Side-chain swaps in a minibinder against a lipoprotein

Target lipoprotein: MRKMLIGLAFTMAAAAPAWAAPDAAEQAQFESFVVAAGASNGAARSCGASEPDLAQHQATSRKNLERYAKEYGFSAAGYDGLYQKGLADGTRMMEEMKRSGVDGCRGVLGSFQNERVISYEDMKAALAEVSDGLPGESAEK

Starting minibinder: KPKHMNLVIVLKLWRLIEKNKEEKGLSEEKVKEYGFMIFKEVFDFLGDNPDKTIPKKESDKLEKRINESMEEAAK

Structure prediction before any mutation:
Amino acid sequence: MRKMLIGLAFTMAAAAPAWAAPDAAEQAQFESFVVAAGASNGAARSCGASEPDLAQHQATSRKNLERYAKEYGFSAAGYDGLYQKGLADGTRMMEEMKRSGVDGCRGVLGSFQNERVISYEDMKAALAEVSDGLPGESAEK
Amino acid sequence: KPKHMNLVIVLKLWRLIEKNKEEKGLSEEKVKEYGFMIFKEVFDFLGDNPDKTIPKKESDKLEKRINESMEEAAK
């Protein structure tokens, strides 16, 4: 009986990663945070936020989320496109709410003012709370 | 904790309402009554509690409420 030795050129077959790169689901979740930052900006504009406050919110969100991407290994290459998608979605959400007789501006502006001046560490804590943990911390991944 | 990023959750819930509207073919009036009234509760809560975060566990309950309400609208 002849044993067939199949060439085992797997460089990937036995590797348990010694490093933690984000998987596709984690990358998509990061991208959803960028979209949400844009949505908060667009919604706040619809609620009458001032141009200086809108500009500060955009700058704070970008600085914090780019730092977040760098810390956890996410790609921020699509940042501008995702932010613009979010801005359009937030604007459309507020238009739909207005047509439906739902005034959400008090809640939108409250979140917006917090996000406008939020520190990086506080943003991380808030994202962990809405995501049930920081990237790479969930044992159930 | 006085810091929050609640628009992450708000946008997710809004998209869920839109998804139900499209998939179930709901009229604008039904979407308002069965979807946006729950959404109004969320915004009222955020307006009254500017220092609170909606944790994922509560967000999941809100998603379930929206789905059940809009399923009822489709009957």

All structures and effects on binding here are computed predictions, not measurements.

Is the binder variant L7E+K32G predicted to bind more strongly than the starting design?

Result: No, it appears to bind far more weakly, so the start remains the parent sequence, the best design so far. Binder E7 keeps leucine's contact with target S40 but lies against target E115, where like charges probably repel. Binder G32 all but loses target S100, and binder W14 loses its hydrogen bond to target E96. Either swap, or both, could be responsible.

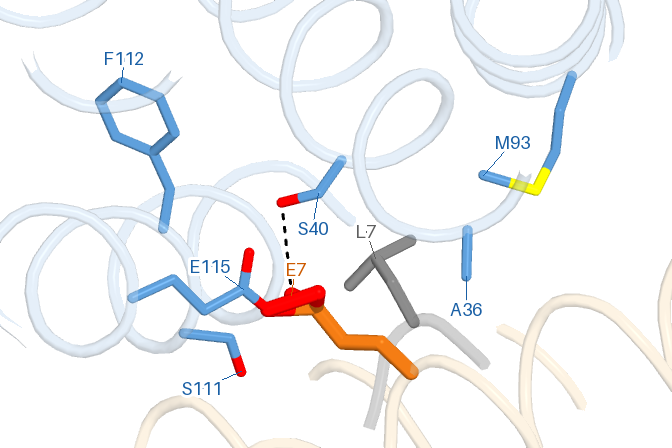
Binder swap L7E near target S40 and E115, with the old side chain gray, the new one orange and target residues blue. The close-ups each come from a single predicted structure, whose polar contacts are dashed; the text counts only contacts that most of the models share.

Does F39Y compromise predicted binding?

Result: Yes, modelled binding suffers, and the candidate is dropped. Binder F39 rests against target M93 and M97, whereas tyrosine keeps only M97. Its added hydroxyl may be too polar or bulky for this methionine patch.

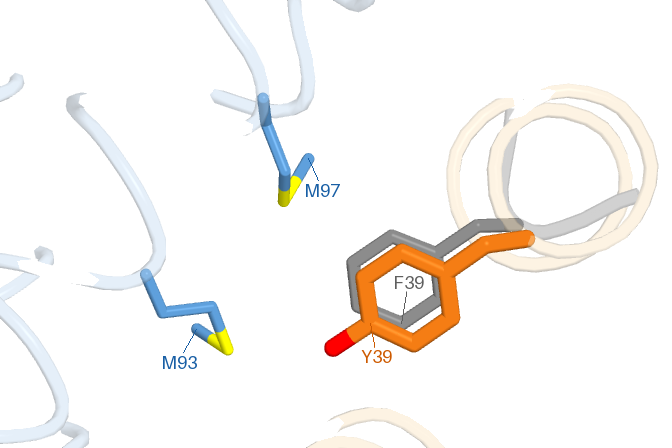
Binder swap F39Y beside target M93 and M97.

What is the expected outcome of W14L relative to the parent sequence?

Result: Binding is predicted to be severely impaired, so W14 stays. The binder's tryptophan spreads across target D89, R92, M93 and E96 and hydrogen-bonds to E96. With leucine, the binder cannot be placed reliably on the target, suggesting that the broad indole ring is an anchor.

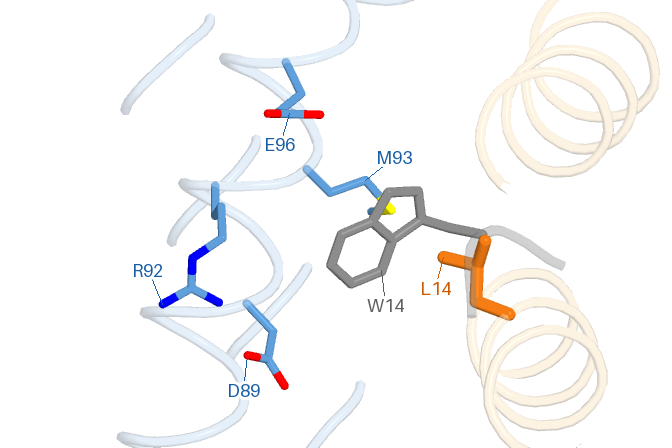
Binder swap W14L with target D89, R92, M93 and E96.

Is the L7K candidate predicted to hold the target more tightly?

Result: No, it appears weaker and is set aside. Lysine retains the contact with target S40, reaches V108 and hydrogen-bonds to S111. Elsewhere, however, binder W14 no longer packs against target E96, and binder K56 loses its backbone hydrogen bond to target E129. Fitting a charge at position 7 may cost more than the new contacts return.

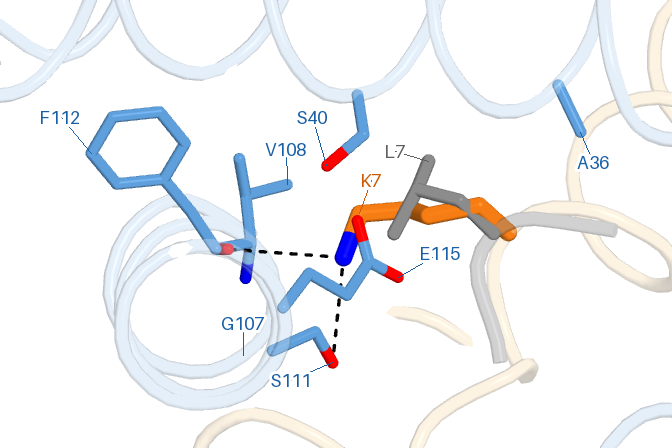
Binder swap L7K among target S40, V108 and S111.

Is R15Y expected to compromise binding?

Result: No, it strengthens predicted binding and joins the parent sequence. In the binder's first helix, R15 forms a salt bridge with target D89 but sits near the positive target K85. Tyrosine hydrogen-bonds to both and leans on D89. A neutral ring whose hydroxyl can donate and accept hydrogen bonds probably suits these mixed charges better.

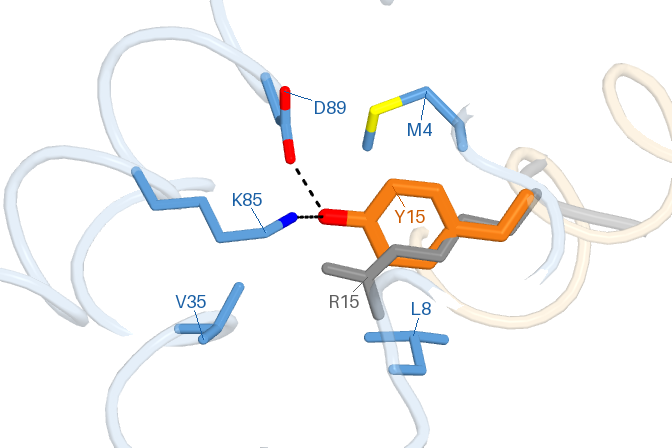
Binder swap R15Y beside target K85 and D89.

How is H4L+W14K expected to compare with the parent sequence?

Result: Computed binding is much poorer, and neither swap is kept. Binder K14 holds only target M93 from tryptophan's footprint and brings a positive charge near target R92. Binder L4 merely grazes target S111 and N114, both of which histidine engages. The W14L result points to the missing tryptophan as the main cause, though this pair cannot establish that.

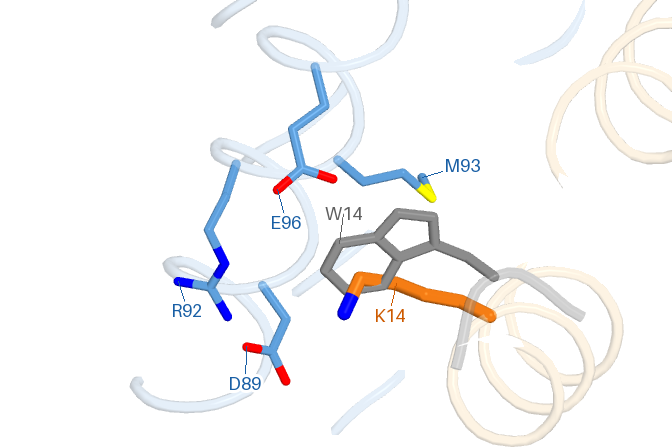
Binder swap W14K with target D89, R92, M93 and E96.

Is the Y15Q variant predicted to bind more strongly?

Result: No, it appears far weaker, so Y15 remains. Glutamine scarcely reaches target K85 and D89, forfeiting tyrosine's hydrogen bonds. Neighbouring binder W14 also loses its packing against target D89 and its hydrogen bond to E96. Polarity alone seems insufficient without the ring's reach and surface.

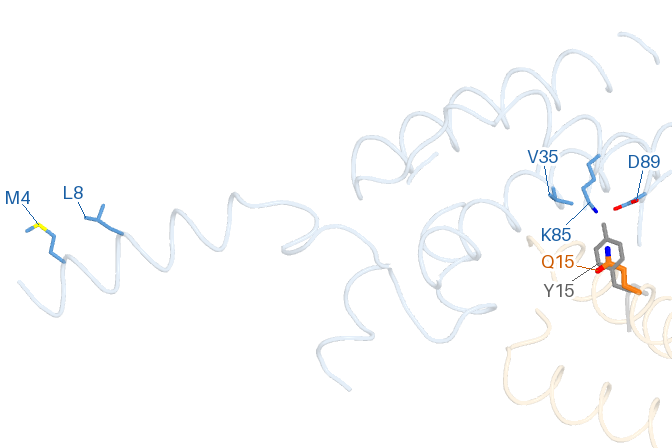
Binder swap Y15Q near target K85 and D89.

Does K56S weaken binding in the prediction?

Result: No, modelled binding is about the same, and the parent sequence stands. In the binder's third helix, serine gives up lysine's contacts with target V130, S131 and D132 but preserves the backbone-to-backbone hydrogen bond with E129. That bond needs no particular side chain, which may explain the tolerance.

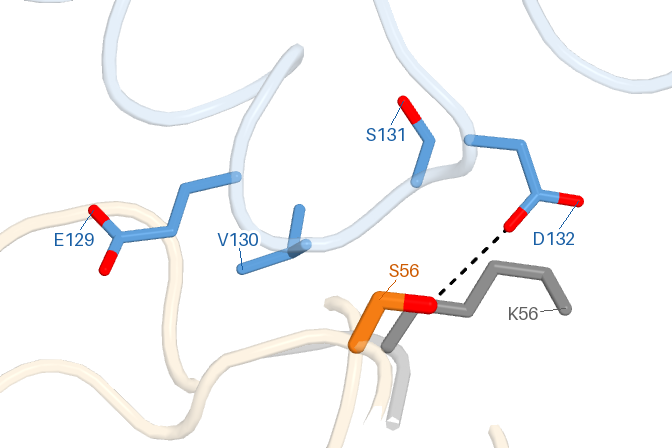
Binder swap K56S alongside target E129, V130, S131 and D132.

What effect on binding is expected from D48P?

Result: Binding is predicted to decline, so D48 is retained. This aspartate in the binder's second helix forms a salt bridge with target R106, while proline makes no lasting contact. The lost charge pair is a plausible cause, although proline may also strain the backbone.

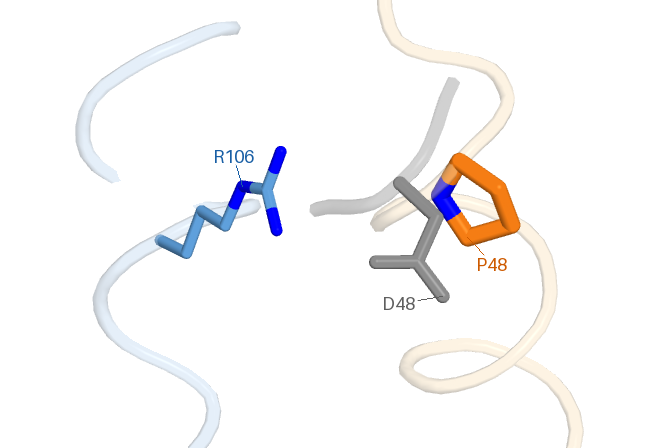
Binder swap D48P near target R106.

Is the K32M candidate predicted to be a stronger binder?

Result: No, it appears weaker and is not carried forward. Lysine and methionine both lie against target S100, so the direct contacts do not explain the drop. Binder E28 now sits near target E96, and removing a positive charge may leave their repulsion less well offset.

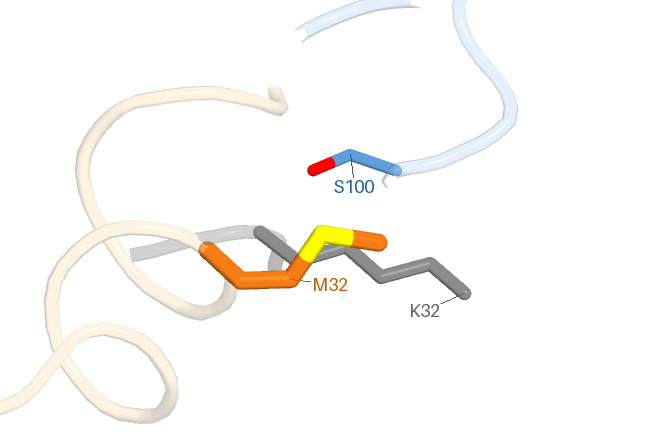
Binder swap K32M beside target S100.

Does H4V+M5V compromise modelled binding?

Result: No, predicted binding is essentially intact, but with no gain the parent sequence is unchanged. In the binder's opening loop, V4 rests on target N114, replacing histidine's contact with S111 and its backbone hydrogen bond to N114. Binder V5 keeps target A126 and L127 while trading E115 for V130. This loop seems able to settle in several ways.

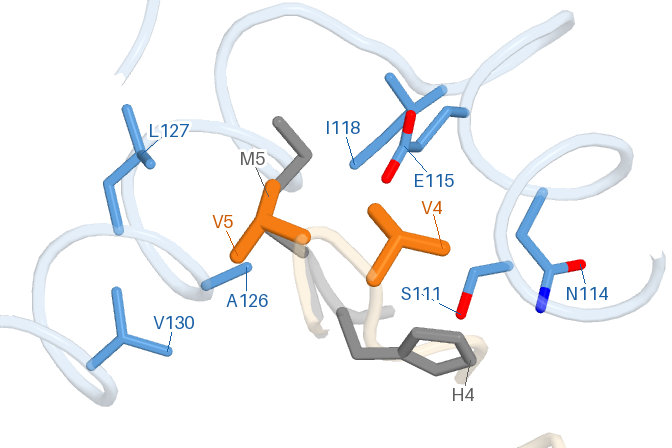
Binder swaps H4V+M5V with target S111, N114, E115, A126, L127 and V130.

How is E22K expected to fare against the parent sequence?

Result: Predicted binding is comparable, and the swap is not adopted. Neither glutamate nor lysine at this spot in the binder's first helix touches the target consistently, which probably explains why reversing the charge matters so little.

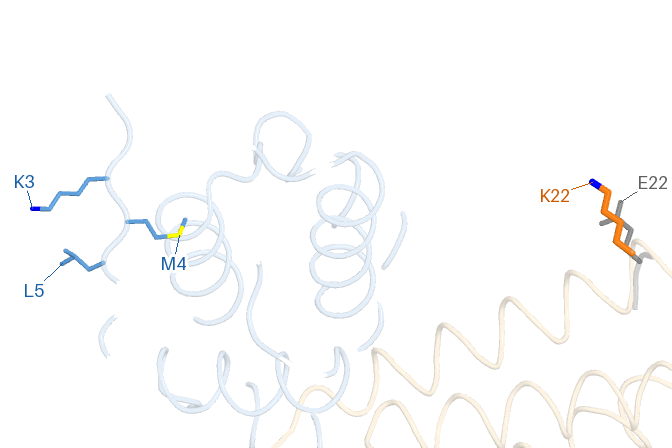
Binder swap E22K with target K3, M4 and L5.

Is the F43W variant predicted to bind more tightly?

Result: No, it appears to bind far more weakly and is discarded. Binder F43 fits against target M97, G104 and V108, and tryptophan adds M93 and M94. Meanwhile binder K3, H4 and M5 lose their respective contacts with target D122, S111 and E115. The larger ring may shift the binder's seating, gaining local contact at the expense of overall fit.

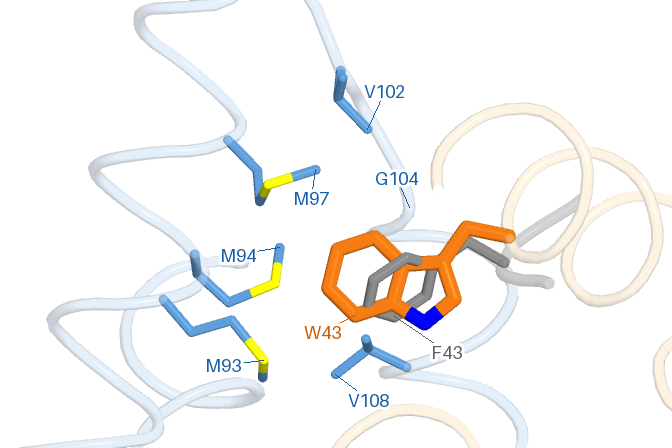
Binder swap F43W among target M93, M94, M97, G104 and V108.

Is L7M predicted to harm binding?

Result: No, computed binding improves, and this candidate becomes the parent sequence. Binder L7 leans on target S40, while methionine also covers A36 and A39. Its flexible, uncharged chain probably follows this surface of small residues closely, without the cost of accommodating glutamate or lysine.

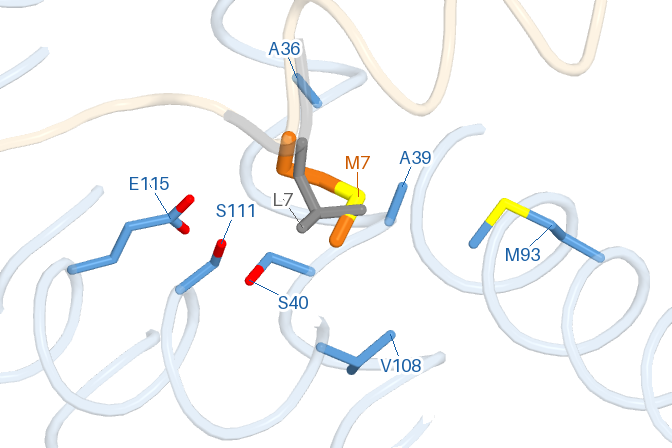
Binder swap L7M near target A36, A39 and S40.

What is the expected outcome of H4S+F39L relative to the parent sequence?

Result: Binding is predicted to improve, and both swaps are carried forward. Binder S4 only brushes target S111 and N114, where histidine packs. Binder L39 keeps target M97 but leaves M93, which binder F43 now touches. A smaller nonpolar residue at 39 may let the helix settle better, but the contacts offer no clear explanation, and neither swap can be credited alone.

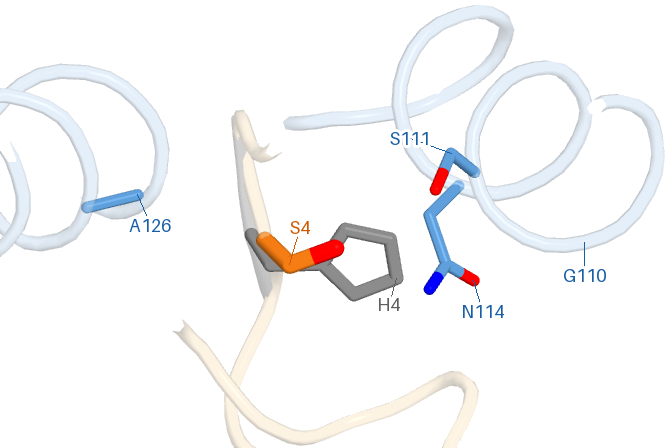
Binder swap H4S near target S111, N114 and A126.

Is the M5G candidate predicted to bind more strongly?

Result: No, it appears comparable, so M5 stays. The binder's methionine touches target E115, M123, A126 and L127, and glycine surrenders nearly all of that contact. Binder P2 and S4 pick up target I118 and M123, respectively, so the loop may compensate by rearranging.

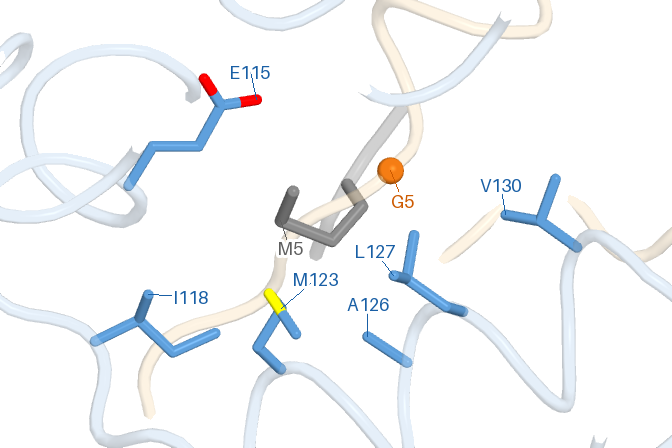
Binder swap M5G with target E115, I118, M123, A126 and L127.

The best design overall carries H4S+L7M+R15Y+F39L. It is predicted to bind far better than the start, and its interface is modelled with confidence.

Final sequence: KPKSMNMVIVLKLWYLIEKNKEEKGLSEEKVKEYGFMILKEVFDFLGDNPDKTIPKKESDKLEKRINESMEEAAK

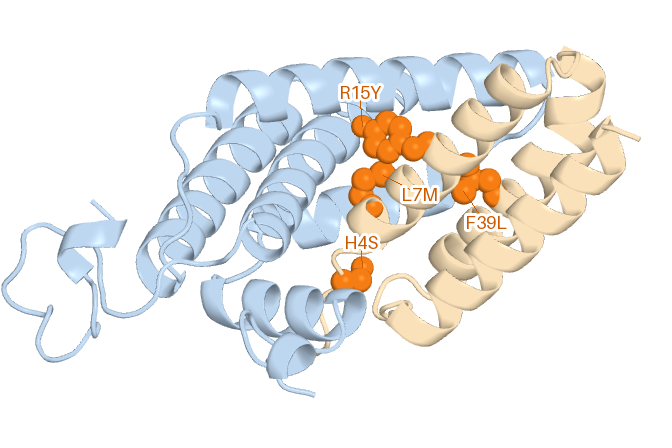
The whole final complex, with the target pale blue, the binder pale orange and side chains that differ from the start as orange spheres.

Against this target, the predictions favor an interface carried by the binder's first two helices. In the first, they favor flexible, nonpolar methionine at 7 against target A36, A39 and S40, tryptophan at 14 across target D89, R92, M93 and E96, and a hydrogen-bonding tyrosine at 15 beside target K85 and D89. In the second, they favor lysine at 32 by target S100, phenylalanine at 43 against target M97, G104 and V108, and aspartate at 48 paired with target R106. Leucine at 39 suits target M97, though the evidence comes only in combination with binder S4.

Binder positions 4, 5, 22 and 56 appear more forgiving. The predictions argue against a charge at 7, smaller replacements for the rings at 14 and 15, methionine at 32, tyrosine at 39, tryptophan at 43 and proline at 48. Added contact at one position is not enough, since it can come with a poorer fit elsewhere.